# Nanobody replacements against a Chloroflexaceae ferredoxin subunit

A phenylalanine on a strand, just beyond a turn with two consecutive glycines, marked the site on the target, the ferredoxin subunit of a non-heme iron oxygenase from a Chloroflexaceae bacterium. The binder was a 115-residue nanobody. All structures and binding outcomes here were computed predictions, and none came from an assay.

Target sequence: MSPVRVASVADVPEGSAHTVEVNGHTIVIVHAGGAFYALDNTCSHADASLGEGEVDSDEMTIECPLHGSLFSLETGKPRTLPAYEPVATYPVTIENGELFVEYSD

Starting nanobody: QVQLVESGGALVQPGGSLRLSCAASGFTVRNYPMRWYRQAPGKEREWVAGMQNPTDYPSYEDSVKGRFTISRDDARNTVYLQMNSLKPEDTAVYYCNVRLGESYWGQGTQVTVSS

Computed backbone of the complex, before any changes:
Amino acid sequence: MSPVRVASVADVPEGSAHTVEVNGHTIVIVHAGGAFYALDNTCSHADASLGEGEVDSDEMTIECPLHGSLFSLETGKPRTLPAYEPVATYPVTIENGELFVEYSD
Amino acid sequence: QVQLVESGGALVQPGGSLRLSCAASGFTVRNYPMRWYRQAPGKEREWVAGMQNPTDYPSYEDSVKGRFTISRDDARNTVYLQMNSLKPEDTAVYYCNVRLGESYWGQGTQVTVSS
């Protein structure tokens, strides 16, 4: 598995989320509390884009915009209903101001 | 047991410098994002600086950018916050933070910037 370049650091300011496609799969990159996270973009409860949700840099969550479930940026686990299944997370690394995700099928 | 112990807070004059330390035990700081927050009297706690690990990429809240530097010493399992050009607005209790499923906080260290 090789890291895939997904964005520049400048594309994802603190407190924001940025969606990218990796091999036909949509991932959201989130910059929160000085760290970058990568998650599957589709909410596990509903067909909604987490990349359109609100980032909470204090609690390290992203909110599904359709039903309000809060997902942990670190683990992908929902902290609130109605979602009860996690979304996948992926390691993020930084090289020369560029973001890389360790994605595997 | 996860433990964070902040130190280095002091009373300093405007324009002065301080280095805060956050000694960690129960986990390896290199393996987790590490963060500094601060809380001024009567205000909500706010994020100040963070370090993406293990790549050690730093990020800063706009009001401290260029003045504060976060760093890491893996041999001592310690994170630092170097604070230069201190202003009265920087007066706060400073907290170190890590998330390991849940947030863990130290007890904080007081920084007071006053004439």

Residues were numbered sequentially along each chain, not by an antibody scheme. Each step was built on, and compared with, the best design so far, called the reference. The first reference, the starting nanobody, had no reliably predicted position on the target.

## 1. Tyr57Phe

The replacement removed the hydroxyl from the binder's Tyr57, in CDR2, which had no dependable contacts. The predicted effect was negative. The variant also lacked a reliable pose, so contacts offered no explanation.

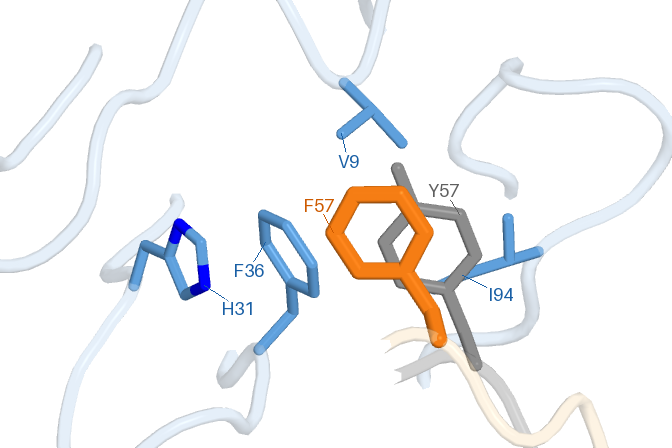
Tyr57Phe with target Val9, His31, Phe36 and Ile94; in close-ups the old side chain is gray, the new one orange and target residues blue. These views use one predicted model apiece and draw its polar contacts as dashes; a bond that most other predictions lack is treated as absent in the text.

## 2. Gln52Glu

Binder Gln52, a CDR2 residue with no assignable partner, became glutamate, similar in shape but negatively charged. The variant was inferior by the score. Its placement stayed uncertain, and the loss could not be tied to any target residue.

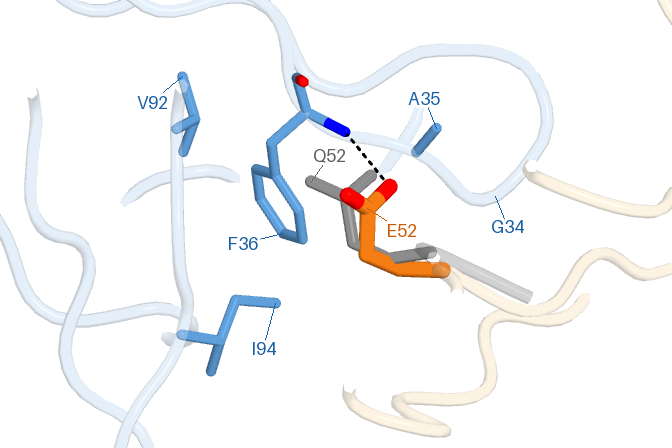
Gln52Glu with target Gly34, Ala35, Phe36, Val92 and Ile94.

## 3. Ser59Gln

A longer polar side chain replaced the binder's Ser59 in CDR2, whose contacts were likewise undefined. The modelled interface deteriorated. No trustworthy pose emerged to show why.

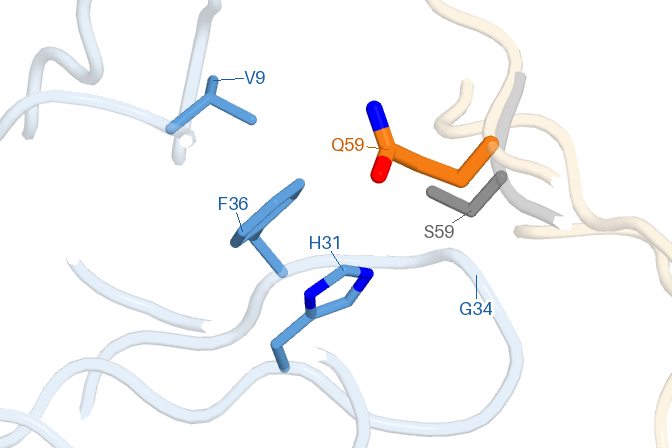
Ser59Gln with target Val9, His31, Gly34 and Phe36.

## 4. Arg35Leu, Gly50Pro, Thr55Ile and Arg99Ile

Four binder positions became hydrophobic: Arg35 in CDR1, Gly50 and Thr55 in CDR2, and Arg99 in CDR3. None had established contacts. Together they had a negative predicted effect. The binding geometry remained unresolved, and no single replacement could be blamed.

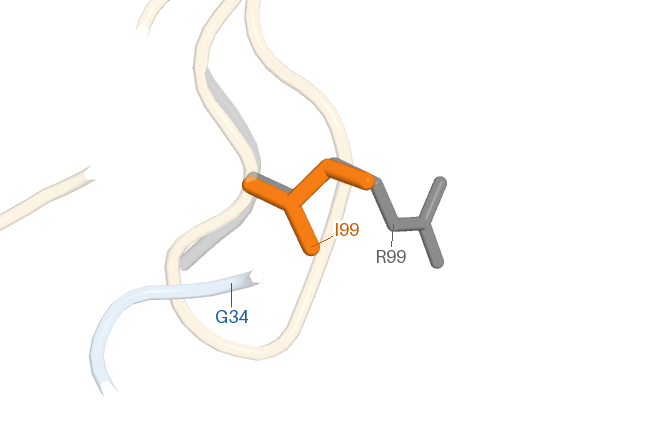
Arg99Ile with target Gly34, the old binder laid onto the new pose.

## 5. Thr55Ser

The binder's Thr55 in CDR2, with no defined partner, lost a methyl group and kept its hydroxyl. The modelled interface improved, and this variant became the reference.

A credible pose appeared, in which Ser55 packed against target Ile94 and hydrogen-bonded to its backbone. A small, unbranched side chain may have let the loop approach this strand more easily.

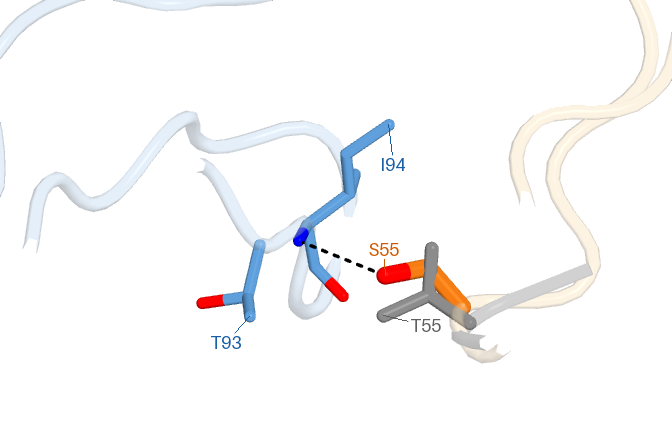
Thr55Ser with target Thr93 and Ile94.

## 6. Tyr57Phe

This replacement was repeated on the new reference, where binder Tyr57 lay against target Val9, Phe36 and Ile94. By the score, the variant was inferior.

The pose became unreliable. Phenylalanine would ordinarily suit such a hydrophobic patch, and the tyrosine had shown no hydrogen bond to the target, so the contacts did not explain the value of its hydroxyl.

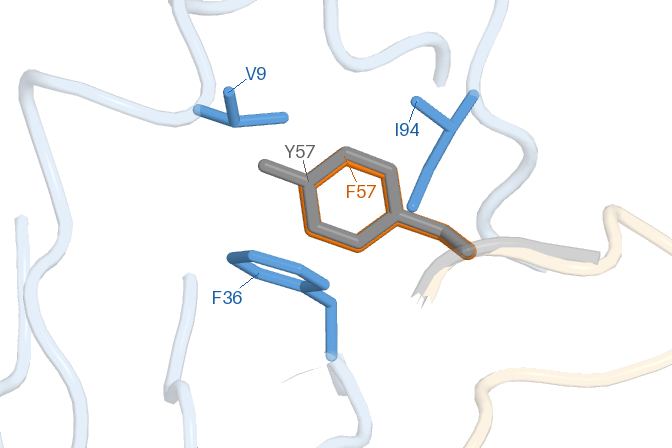
Tyr57Phe with target Val9, Phe36 and Ile94.

## 7. Pro33Lys, Gln52Leu, Tyr57Phe and Arg99Ala

In CDR1, binder Pro33 rested on target Ala35. Binder Gln52 hydrogen-bonded to the target backbone at Gly34, Phe36 and Val92 and packed against Ala35 and Ile94, while binder Tyr57 covered the hydrophobic patch. Binder Arg99 touched target Met60 and formed a salt bridge with Glu74, close to the like-charged target Arg79. With all four replaced, the predicted effect was strongly negative.

No dependable pose survived. Leucine could not supply glutamine's side-chain hydrogen bonds, nor alanine a salt bridge, but the individual costs could not be separated.

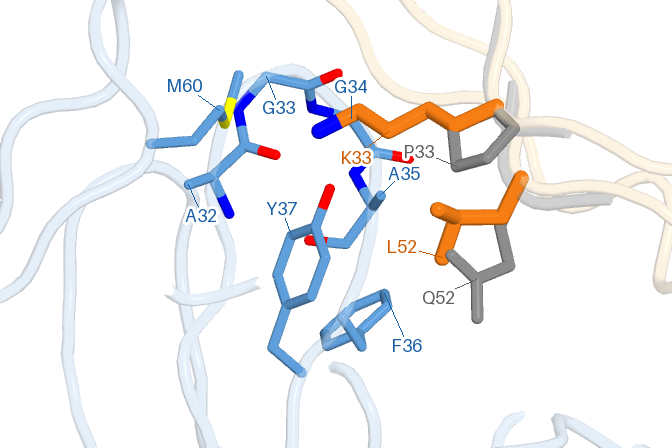
Gln52Leu and Pro33Lys with target Gly33, Gly34, Ala35, Phe36 and Tyr37, the variant laid onto the earlier design's pose.

## 8. Gly50Asp, Tyr57Phe, Ser59Thr and Arg99Lys

Binder Gly50 grazed target Gly33 and Gly34, and binder Ser59 hydrogen-bonded to target His31 while touching Gly34. The binder's Tyr57 and Arg99 had the partners described above. The modelled interface deteriorated sharply.

The complex could no longer be placed with confidence. Aspartate might have crowded the target's glycine turn, although the set also included Tyr57Phe, already unfavorable alone.

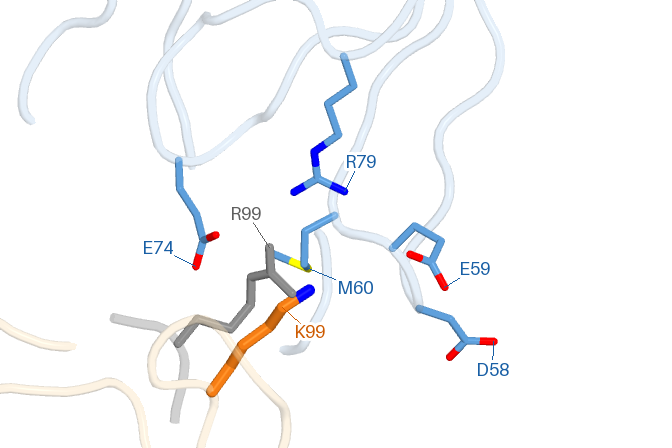
Arg99Lys with target Asp58, Glu59, Met60, Glu74 and Arg79.

## 9. Arg99Phe

An aromatic ring replaced binder Arg99, which had contacted target Met60 and paired with Glu74 near Arg79. The variant was far superior by the score and became the reference.

Phe99 packed against target Glu74 and Thr75, and the binder's Arg35 took over the salt bridge to Glu74. In the binder framework, Tyr37 gained contact with target Asp58 and Trp47 with target Ser57, while binder Ser59 lost its packing on target Gly34. The neutral ring probably relieved repulsion from target Arg79 while providing a broad packing surface. Giving up a salt bridge may have cost little because another residue supplied one.

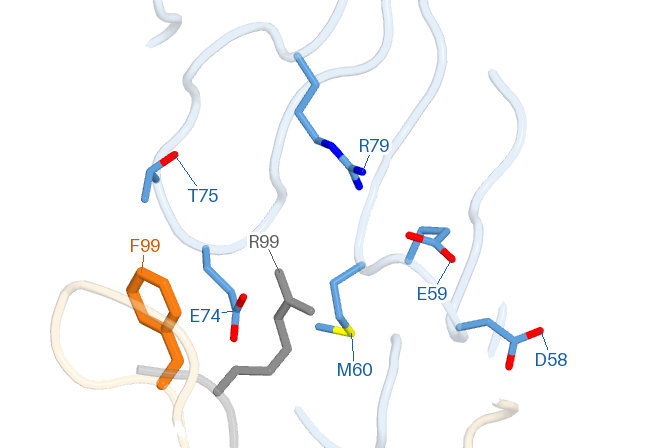
Arg99Phe with target Met60, Glu74, Thr75 and Arg79.

## 10. Phe99Lys

The binder's Phe99, lying against target Glu74 and Thr75, was exchanged for a flexible, positively charged side chain. The predicted effect was large and negative.

No reliable pose remained. Lysine might have paired with target Glu74, but it lacked the ring's flat surface and presumably brought positive charge back near target Arg79.

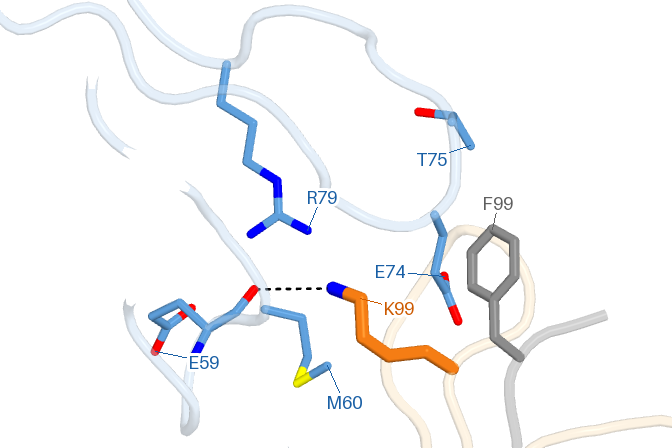
Phe99Lys with target Met60, Glu74, Thr75 and Arg79.

## 11. Tyr57Arg

Arginine took the place of binder Tyr57, which still packed against target Val9, Phe36 and Ile94. This variant proved far inferior by the score.

Its position on the target was uncertain. A charged group was probably a poor match for three nonpolar neighbors. Since phenylalanine had also fared worse, the preference seemed to be for tyrosine in particular.

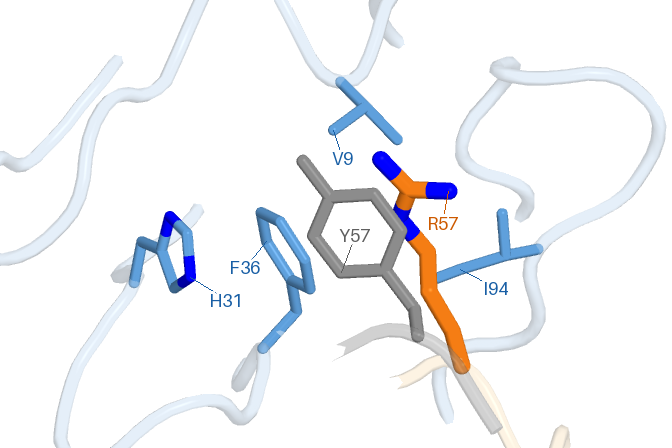
Tyr57Arg with target Val9, His31, Phe36 and Ile94.

## 12. Arg35Ile

Binder Arg35 formed the salt bridge with target Glu74, hydrogen-bonded to target Tyr37 and the Gly33 backbone, and packed against Gly33 and Met60. With isoleucine there, the modelled interface deteriorated severely.

The variant had no dependable pose. A short, branched hydrocarbon could provide neither the charge nor the hydrogen bonds, and arginine's reach had likely helped to link these separate target segments.

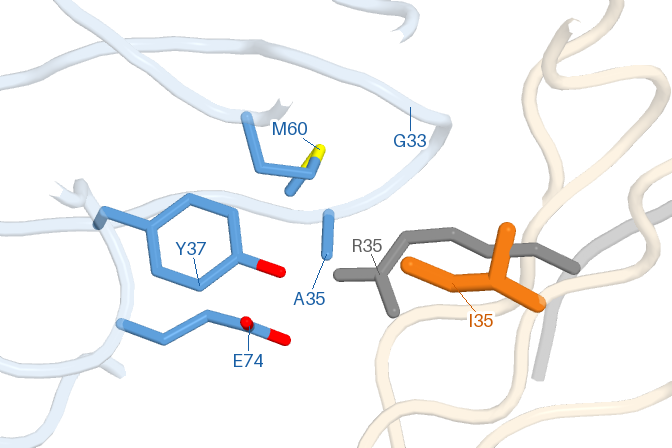
Arg35Ile with target Gly33, Tyr37, Met60 and Glu74.

## 13. Ser55Leu

In this reference, binder Ser55 only brushed target Ile94. Replacing it with leucine had a strongly negative predicted effect.

The pose persisted and Leu55 packed against target Ile94, but binder Tyr57 lost its own contact with that residue. The added bulk may have displaced a more useful interaction. Serine had also outperformed threonine, consistent with a preference for a small side chain.

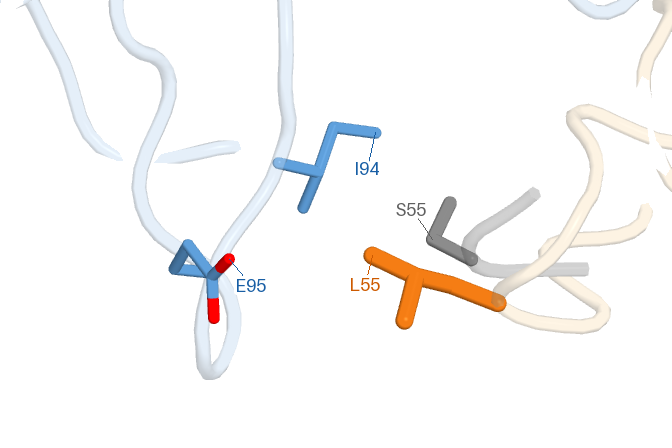
Ser55Leu with target Ile94 and Glu95.

## 14. Gly50Glu

Binder Gly50, in marginal contact with target Gly33 and Gly34, received a long acidic side chain. The result was much inferior by the score.

Confidence in the pose was lost. Glycine's slight contact may have reflected a tight space with little room for a side chain. The proline and aspartate variants fitted this reading, though both had carried other replacements.

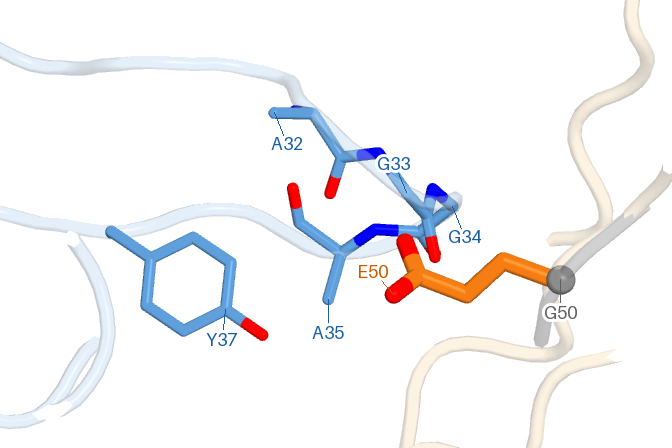
Gly50Glu with target Ala32, Gly33, Gly34 and Ala35, the variant laid onto the earlier design's pose.

## 15. Asn53Pro, Pro54Gly, Leu100Val and Ser103Asp

The binder's Asn53 and Pro54 in CDR2 and Leu100 in CDR3 had no persistent target contacts, and its Ser103 in CDR3 lightly touched target Glu74. The predicted effect was positive, and all four replacements entered the reference.

Pro53 grazed target Ala35, Gly54 and Val100 made no lasting contact, and Asp103 sat near the like-charged target Glu74. Binder Ser59 regained its packing on target Gly34. However, binder Pro33 and Gln52 no longer packed on target Ala35, and binder Arg35 lost its hydrogen bond to the target's Gly33 backbone. These contacts did not explain the gain. Altered loop shape was a possibility, but no single replacement could be credited.

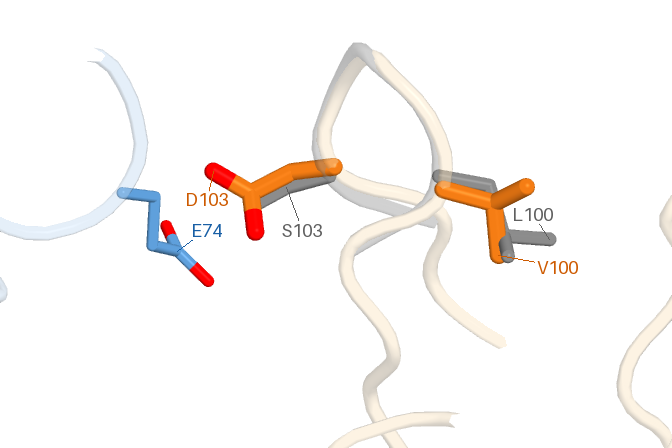
Ser103Asp and Leu100Val with target Glu74.

## 16. Gln52Lys

Binder Gln52 made a backbone-to-backbone hydrogen bond with target Gly34, bonded to the backbone of Phe36 and Val92, and touched Ile94. On its change to lysine, the modelled interface deteriorated greatly.

The variant could not be placed reliably. Glutamine's neutral amide both donates and accepts hydrogen bonds, which probably suited the exposed target backbone. Neither lysine nor the glutamate and leucine tried earlier offered that combination.

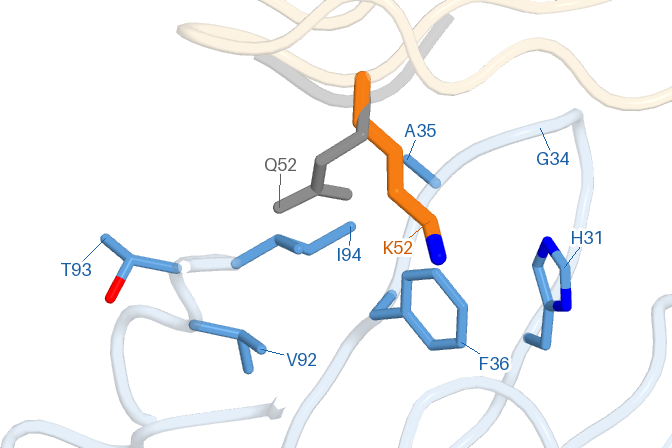
Gln52Lys with target Gly34, Phe36, Val92 and Ile94, the variant laid onto the earlier design's pose.

## The best design and what the target favored

The design from step 15 was the best overall, far superior to the start by the score and with a confidently predicted interface. It carried Asn53Pro, Pro54Gly, Thr55Ser, Arg99Phe, Leu100Val and Ser103Asp.

Final nanobody: QVQLVESGGALVQPGGSLRLSCAASGFTVRNYPMRWYRQAPGKEREWVAGMQPGSDYPSYEDSVKGRFTISRDDARNTVYLQMNSLKPEDTAVYYCNVFVGEDYWGQGTQVTVSS

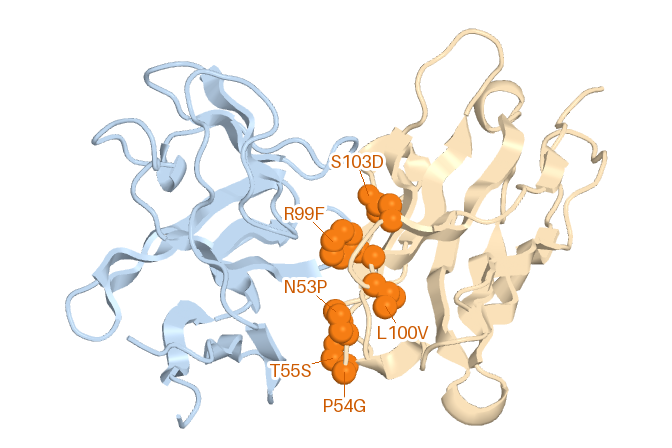
The whole final complex, with the target pale blue, the binder pale orange and side chains that differ from the start as orange spheres.

In CDR2, the predictions favored glutamine at 52 for the target backbone at Phe36 and Val92, and tyrosine at 57 for the patch of target Val9, Phe36 and Ile94. They also favored small residues nearby: glycine at 50, serine at 55 and, less conclusively, serine at 59, which hydrogen-bonded to target His31.

Around target Glu74, they favored arginine at binder position 35 for the salt bridge and a neutral aromatic ring at 99 for packing. The binder's framework Tyr37 and Trp47 contacted target Ser57 and Asp58, with Trp47 also reaching Glu14 and the glycine turn, but neither was varied.

The predictions argued against bulk at binder positions 50 and 55, charge at 52 or 57, removal of the Tyr57 hydroxyl, loss of Arg35 and a positive side chain at 99.